# Antibody Fv variants against an actinomycete ester cyclase

The binder covered a surface of an actinomycete ester cyclase where largely hydrophobic helical side chains lie beside loops and a few charged residues. All structures were modeled, so every effect on binding described here is a prediction rather than a measurement.

Target sequence: MEKLELVHRFYDDMLNRRKLELAEELLTPDVVLHGPEDRHGPEAVTAVDAFLRPAFPDLRFDVEDVLVQGEKAAIRWTMHATHTGEFLGIAPTGRTIALRANVFFAFRGDRIAELWPVIDIAGLRGQLDQ

Starting Fv: VH: QVQLQESGPGLVKPSETLSLTCTVSGFPVIAYKWHWVRQAPGKGLEWLGVIYPFFDPDYNTPFTSRLTISVDTSKNQFSLKLSSVTAADTAVYYCARIQDGYFDHWGQGTLVTVSS VL: EIVLTQSPDFQSVTPKEKVTITCRASQSVNKFLHWYQQKPDQSPKLLIKHASTLESGIPSRFSGSGSGTDFTLTINSLEAEDAATYYCQQGKILPWTFGQGTKLEIK

In silico complex, binder last:
């Protein structure tokens, strides 16, 4: 499976269409989601849906750029949603948001083995403080 | 069905670190955000901080230099460490879950006394 | 930080009475104001969420009203088991803050 196809299946099928069972196919069993603390296993990645959907039930990831070289990809996306539940200590505002991020993937074989997201939380807070 | 249970030492000496663990049952700790709240004897409730699965924690301003909240996904637990404690840190400590800005689940609470 | 001020601090009450507790916020919290009951040696228990929505399993004698900065918790026909301390809490923005509490005792 081409790396570019893996990226689009991850965002379009697994996350946007909520086919979370694809995690077992798209991710290595020992996948690492890097963040303030590293989290391990496919369930760490699918927990993103459980965390986001209460505040952003209509969320949709728009993958804007993907650059693939070797066993890595760099992805730029914007997530569009309506803020209808509490998120990061802010009560629902009803506003539409555009949450930007850059993410590196590392692949192993035909699966994603590591993710390094950097998410524009400051931008999001600015959109919600209005 | 979600259950929260605090555990840890009930007595801590001044200047030492208060350390508590909350065991979560019936819900994956990784999938949500988790809070600590305390209540000094005869006093009101004070929110301490929150840990998120994917973002830096938020701590209430008086505690930013002394408080650390962390998660252990393998044990389905989250923890509190409060350094340099004094008698003013004597309180019942609660772990808690928020739903849409309100606390819908509380642990039973554990009294921690700071005394020589 | 949003300061919540409750009134009264303490009230001695007779069963069957109607009891009113108020909570005033230092700035608007819209409807994001919640009420808790805490009995001695117990953890707080959610009663009312979003100013006026009764939590499942809470007796219908409890009700809440208000928006913005002024909120009221009402107990219609007080029962003996309602002797407790009551707290309001704002959920609009961090840090989460609580009122100082209102203690109800039975005469």
């Amino acid at each position: 499976m081409e790396k570019l196809e893996l990226v689009h299946r991850f965002y379009d099928d697994m996350l946007n269409r909520r086919k979370l069972e694809l995690a077992e196919e798209l991710l290595t069993p020992d996948v690492v989601l890097h963040g303030p603390e590293d989290r391990h296993g496919p369930e760490a990645v699918t927990a993103v849906d459980a965390f986001l959907r209460p505040a952003f039930p209509d969320l949709r990831f728009d993958v804007e750029d993907v650059l693939v070289q070797g066993e890595k990809a760099a992805i730029r996306w914007t997530m569009h949603a309506t803020h209808t539940g509490e998120f990061l200590g802010i009560a629902p505002t009803g506003r539409t948001i555009a949450l930007r991020a850059n993410v590196f993937f590392a692949f192993r074989g035909d699966r994603i083995a590591e993710l390094w997201p950097v998410i524009d939380i400051a931008g999001l807070r600015g959109q919600l403080d209005q | 069905q979600v259950q929260l249970q605090e555990s840890g030492p009930g007595l801590v000496k001044p200047s030492e670190t208060l350390s508590l663990t909350c065991t979560v049952s019936g819900f994956p700790v990784i999938a949500y955000k988790w809070h600590w709240v305390r209540q000094a004897p005869g006093k009101g409730l004070e929110w301490l901080g929150v840990i998120y699965p994917f973002f830096d924690p938020d701590y209430n301003t008086p505690f930013t230099s002394r408080l650390t909240i962390s998660v252990d996904t393998s044990k389905n637990q989250f923890s509190l460490k409060l350094s340099s404690v004094t008698a003013a840190d004597t309180a019942v400590y609660y772990c808690a879950r928020i739903q849409d800005g309100y606390f819908d689940h509380w642990g039973q609470g554990t009294l921690v006394t700071v005394s020589s | 930080e949003i300061v919540l001020t409750q009134s009264p601090d303490f009230q001695s009450v007779t069963p069957k009475e109607k009891v009113t507790i108020t909570c005033r916020a230092s700035q608007s919290v819209n409807k994001f104001l919640h009420w808790y009951q805490q009995k001695p040696d117990q953890s707080p228990k959610l009663l009312i969420k979003h100013a006026s929505t009764l939590e499942s399993g809470i007796p219908s004698r409890f009700s809440g009203s208000g928006s913005g900065t002024d909120f009221t918790l009402t107990i219609n026909s007080l029962e003996a088991e309602d002797a407790a301390t009551y707290y309001c809490q704002q959920g609009k923005i961090l840090p989460w803050t609580f009122g100082q509490g209102t203690k109800l005792e039975i005469k």

H: and L: mark the binder's heavy and light chains, and unprefixed residues belong to the target. Numbering is sequential along each chain. Each round was built on, and compared with, the best design so far.

## Round 1: H:A31E + H:I98Q

H:A31 in CDR-H1 grazed A47, A50 and F51, while H:I98 in CDR-H3 just reached E86. Replacing both was predicted to weaken binding greatly. The variant had no reliable pose, so contacts could not explain the loss.

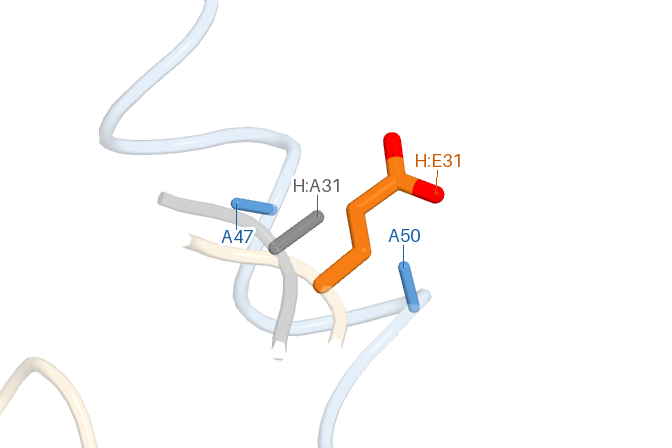
H:A31E near A47 and A50, with the old side chain gray, the new one orange and target residues blue. In every panel, a dashed line is a polar contact in that particular model; a bond that most other predictions lack is treated as absent in the text.

## Round 2: H:P53Y + H:D58Y + L:F32Y

In CDR-H2, H:P53 rested on F51 and hydrogen-bonded to R39 through its backbone, and H:D58 formed a salt bridge with R125. L:F32 in CDR-L1 lay against A91 and P92. The three tyrosines were computed to be strongly unfavorable.

H:Y53 kept the backbone bond but packed against R39 instead of F51, and H:Y58 made no lasting contact. L:Y32 retained its packing and added a hydrogen bond to the P92 backbone. Losing the salt bridge and the F51 contact probably outweighed the gains.

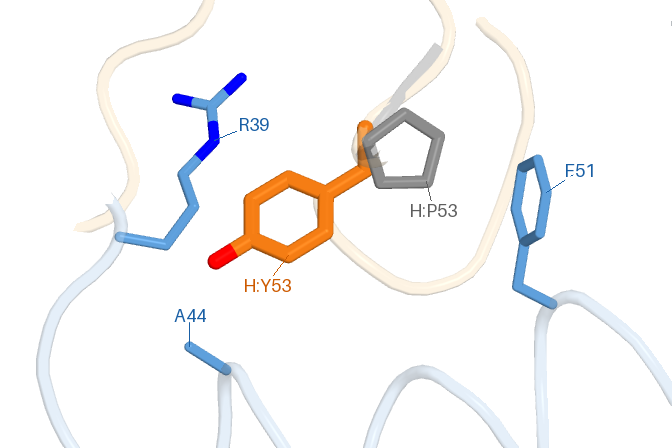
H:P53Y with R39, A44 and F51.

## Round 3: L:F32L + L:K92F

L:F32 covered A91 and P92, and L:K92 in CDR-L3 shared a backbone hydrogen bond with A91. Much weaker binding was predicted for this pair. No dependable pose emerged, leaving each edit's share unclear.

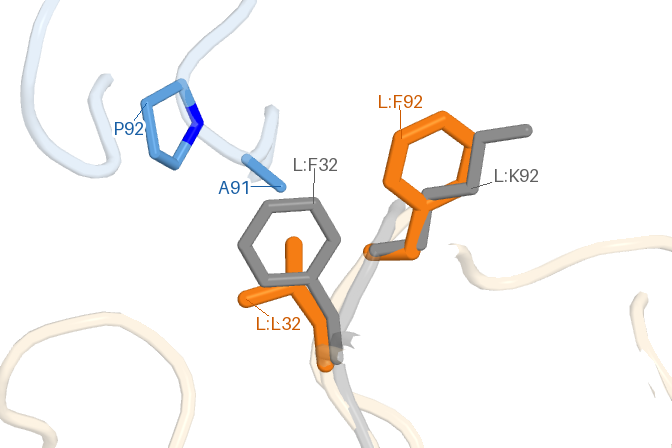
L:K92F and L:F32L overlaid on the earlier pose, beside A91 and P92.

## Round 4: H:A31V + H:D56S

H:A31 sat at the fringe of A47, A50 and F51, and H:D56 in CDR-H2 leaned on P36. Predicted binding was essentially unchanged, and the edits were not kept. H:V31 only brushed A50 and F51, as H:S56 did P36, suggesting that neither position contributed much here.

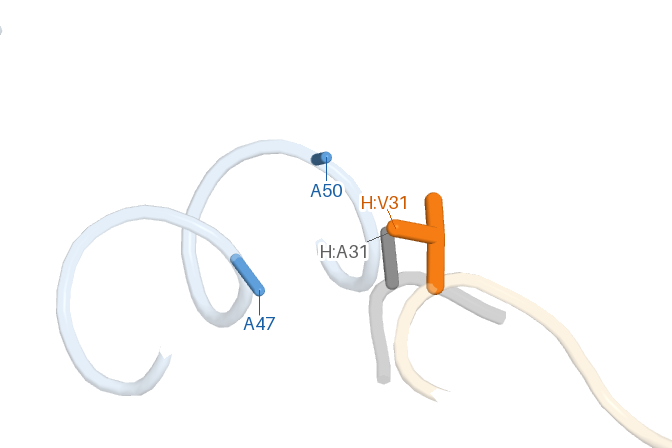
H:A31V beside A47 and A50.

## Round 5: H:G101T

H:G101 in CDR-H3 made glancing contact with E86. Threonine there was computed to be highly unfavorable, and the starting design remained the best so far. The variant could not be placed with confidence. In this sequence context, the loop may have tolerated a branched side chain poorly.

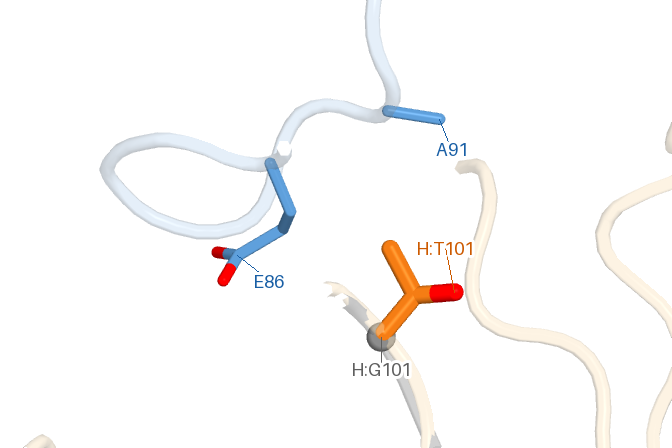
H:G101T overlaid on the earlier pose, with E86 and A91.

## Round 6: H:I30G + H:A31E + H:G101T

H:I30 in CDR-H1 packed against R39 and A44, whereas H:A31 only skimmed the helix bearing F51 and H:G101 just reached E86. The combination was predicted to strengthen binding, and all three edits were carried forward.

The backbone of H:G30 now hydrogen-bonded to R39, H:E31 had no stable contact, and H:T101 packed against E86 and A91. H:F54 gained contact with R39, although the bonds from H:P53 to R39 and H:D100 to E86 disappeared. Since H:G101T alone had been unfavorable, its effect apparently depended on the CDR-H1 edits, perhaps because the Fv could settle differently without the isoleucine.

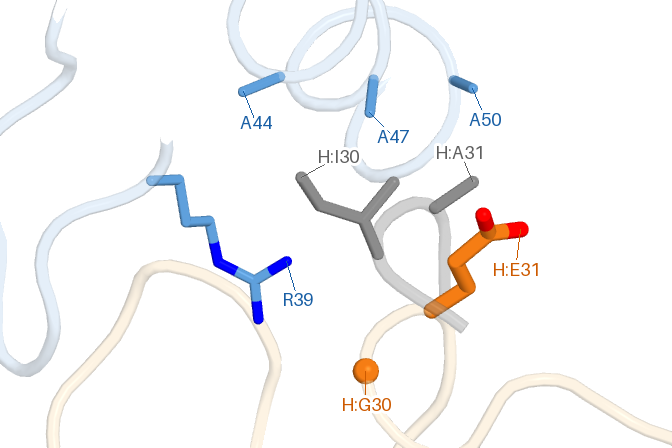
H:I30G and H:A31E with R39, A44, A47 and A50.

## Round 7: H:K33N + H:D56P + H:T101F

H:K33 in CDR-H1 formed a salt bridge with E86, H:D56 lightly touched P36, and H:T101 sat against E86 and A91. These edits were predicted to weaken binding sharply. The pose shifted, and none of the new residues held a steady contact. Lost charge pairing, a constrained backbone and an oversized ring could each have contributed.

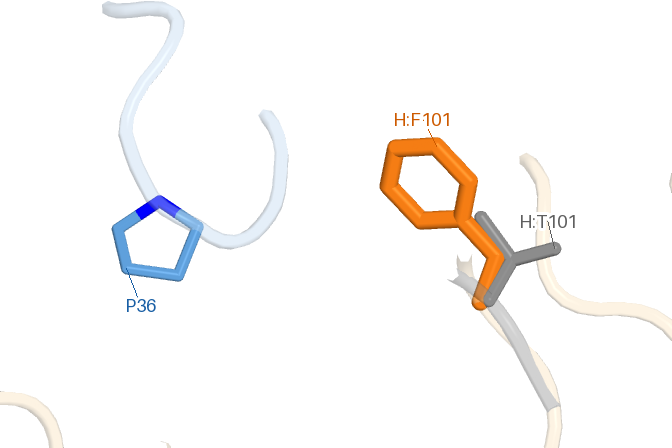
H:T101F, with the old binder overlaid on the new pose and target P36 drawn.

## Round 8: L:L94W

L:L94 in CDR-L3 packed against G89 and shared a backbone hydrogen bond with it. Tryptophan was computed to be very unfavorable.

It kept both interactions and also reached L88. Across the interface, however, H:G30 lost R39, H:P53 lost F51, and H:F54 traded target L33 for E43 and A44. The larger ring probably pushed the heavy chain out of its fit.

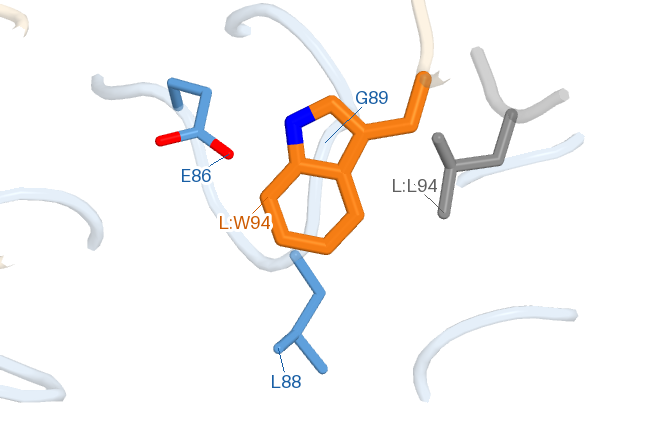
L:L94W with E86, L88 and G89.

## Round 9: H:I98Q

H:I98 had no persistent target contact at this stage. Glutamine was computed to be favorable and joined the best design so far.

H:Q98 hydrogen-bonded to E86, and H:K33 regained packing against F51. An amide can donate a hydrogen bond to a carboxylate, which isoleucine cannot, and this likely helped. Both edits from round 1 were now present, so their effect seemed to depend on H:G30, H:T101 or both.

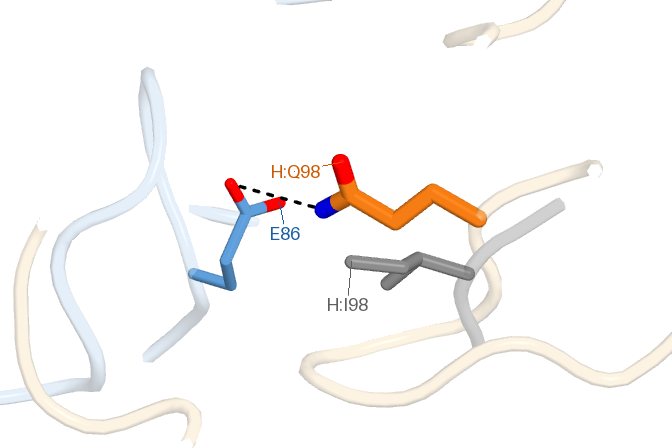
H:I98Q beside E86.

## Round 10: H:G30S + H:Y52F + L:K92R

The backbones of H:G30 and L:K92 bonded to R39 and A91, respectively. H:Y52 in CDR-H2 lay against L88 and hydrogen-bonded to its backbone. Binding was predicted to weaken greatly.

In the shifted pose, H:S30 lost R39 and H:F52 moved to A50 and F51, while H:F54 left target L33 and V48. L:R92 kept its bond and added packing against A91. The missing tyrosine hydroxyl or lost glycine flexibility may have unseated the heavy chain.

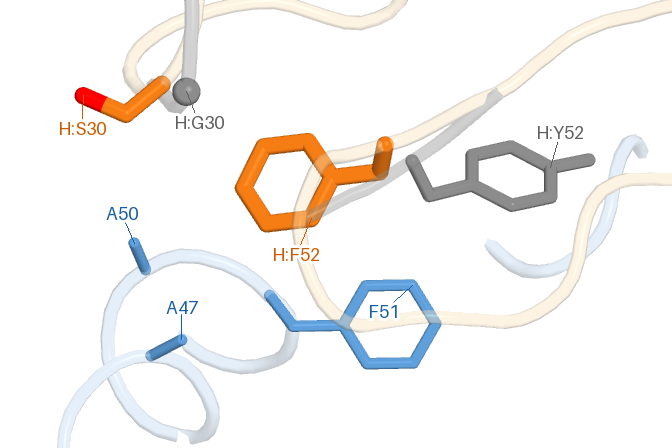
H:Y52F and H:G30S near A47, A50 and F51, with the old binder overlaid on the new pose.

## Round 11: L:F32L

The ring of L:F32 spanned A91 and P92. Leucine was predicted to weaken binding. It reached only A91, and H:T101 lost its own contact with that residue. A broad, flat ring probably covered this alanine-proline stretch better than a branched chain could.

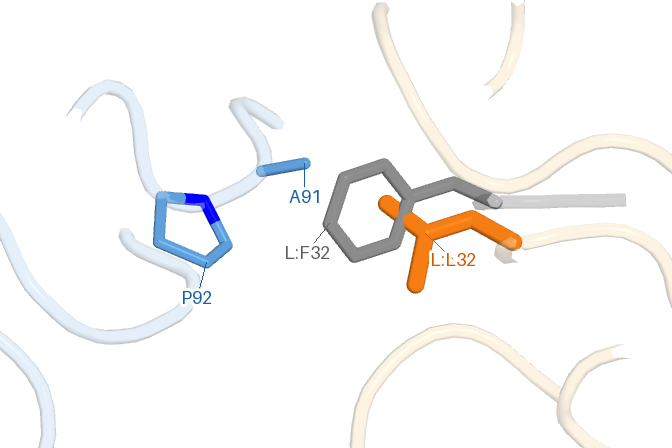
L:F32L against A91 and P92.

## Round 12: H:Y32N + H:Q98H

H:Y32 in CDR-H1 had no regular target contact, and H:Q98 hydrogen-bonded to E86. Computed to be favorable, this pair was kept.

H:H98 preserved the bond and also packed against E86, while H:N32 still lacked a stable contact. Histidine plausibly helped by combining a donor with a flat ring, though an indirect effect of H:N32 could not be excluded.

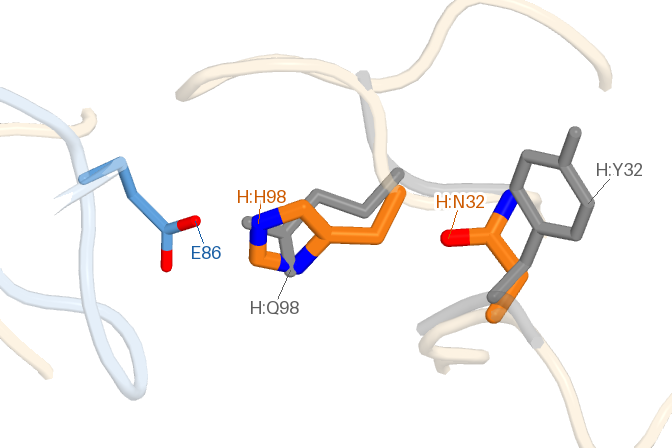
H:Q98H and H:Y32N with E86.

## Round 13: H:K33N + H:F54P + H:F55S

H:K33 paired with E86 and lay along F51. In CDR-H2, H:F54 contacted target L33, R39, A47, V48 and F51, while H:F55 met F51, F87, L88 and I121. The triple edit was computed to be severely unfavorable. No trustworthy pose remained, likely because the main hydrophobic contacts and a salt bridge were removed together.

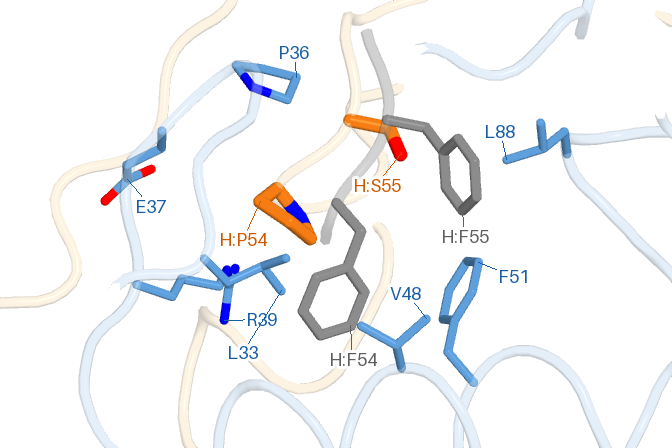
H:F55S and H:F54P overlaid on the earlier pose, among target residues including L33, R39, V48, F51 and L88.

## Round 14: H:P53W + L:K92W

H:P53 rested on F51, and L:K92 bonded backbone to backbone with A91. The two tryptophans were predicted to weaken binding substantially.

L:W92 kept its bond and added packing against A91 and Q130. H:W53 left F51 to engage R39, which H:G30 and H:F54 both lost. As in round 2, a large ring at H:53 seemed disruptive, although neither round isolated it.

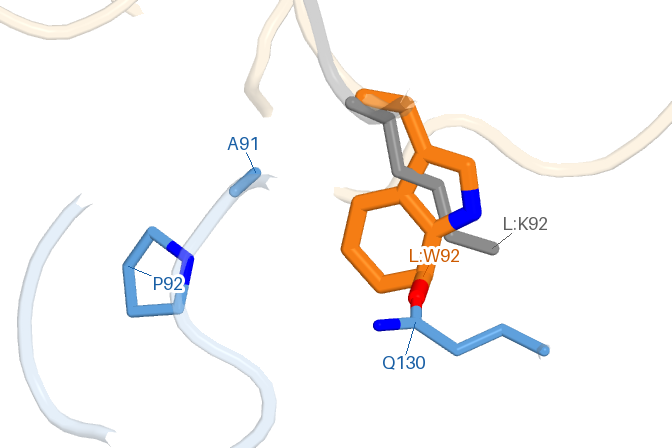
L:K92W with A91, P92 and Q130.

## Overall best: H:I30G + H:A31E + H:Y32N + H:I98H + H:G101T

The design from round 12 ranked highest and was predicted to bind far more strongly than the start, with a confidently modeled interface.

Final Fv: VH: QVQLQESGPGLVKPSETLSLTCTVSGFPVGENKWHWVRQAPGKGLEWLGVIYPFFDPDYNTPFTSRLTISVDTSKNQFSLKLSSVTAADTAVYYCARHQDTYFDHWGQGTLVTVSS VL: EIVLTQSPDFQSVTPKEKVTITCRASQSVNKFLHWYQQKPDQSPKLLIKHASTLESGIPSRFSGSGSGTDFTLTINSLEAEDAATYYCQQGKILPWTFGQGTKLEIK

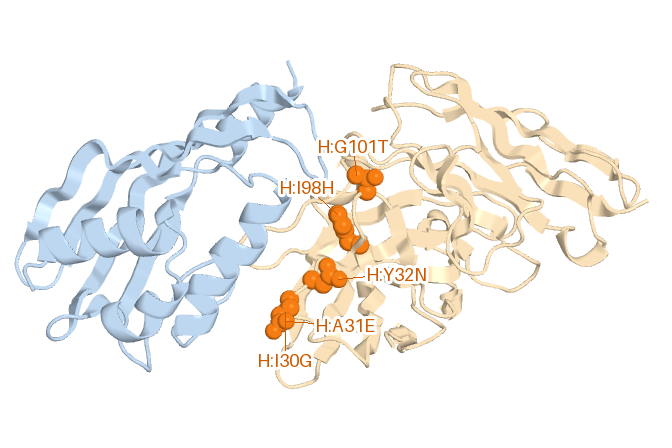
The whole final complex, with the target pale blue, the binder pale orange and side chains that differ from the start as orange spheres.

## What the predictions favored

The predictions favored aromatic rings at H:54 and H:55 on the hydrophobic patch around F51, with a compact proline at H:53 and a tyrosine at H:52 bonding to the L88 backbone. E86 was best served by a positive charge at H:33 and a hydrogen-bond donor at H:98, while R125 paired with an acid at H:58. Threonine at H:101 was favored only alongside H:G30 and H:E31. In the light chain, an aromatic L:32 covered A91 and P92, and the backbones of L:92 and L:94 bonded to A91 and G89.

Changes to avoid, by these predictions, were tryptophan at L:94 and leucine at L:32. Combined edits also argued against large rings at H:53 or H:101, and against removing the salt bridges or the CDR-H2 phenylalanines. Extra local contacts tended to be unfavorable when they displaced the heavy chain's packing around F51.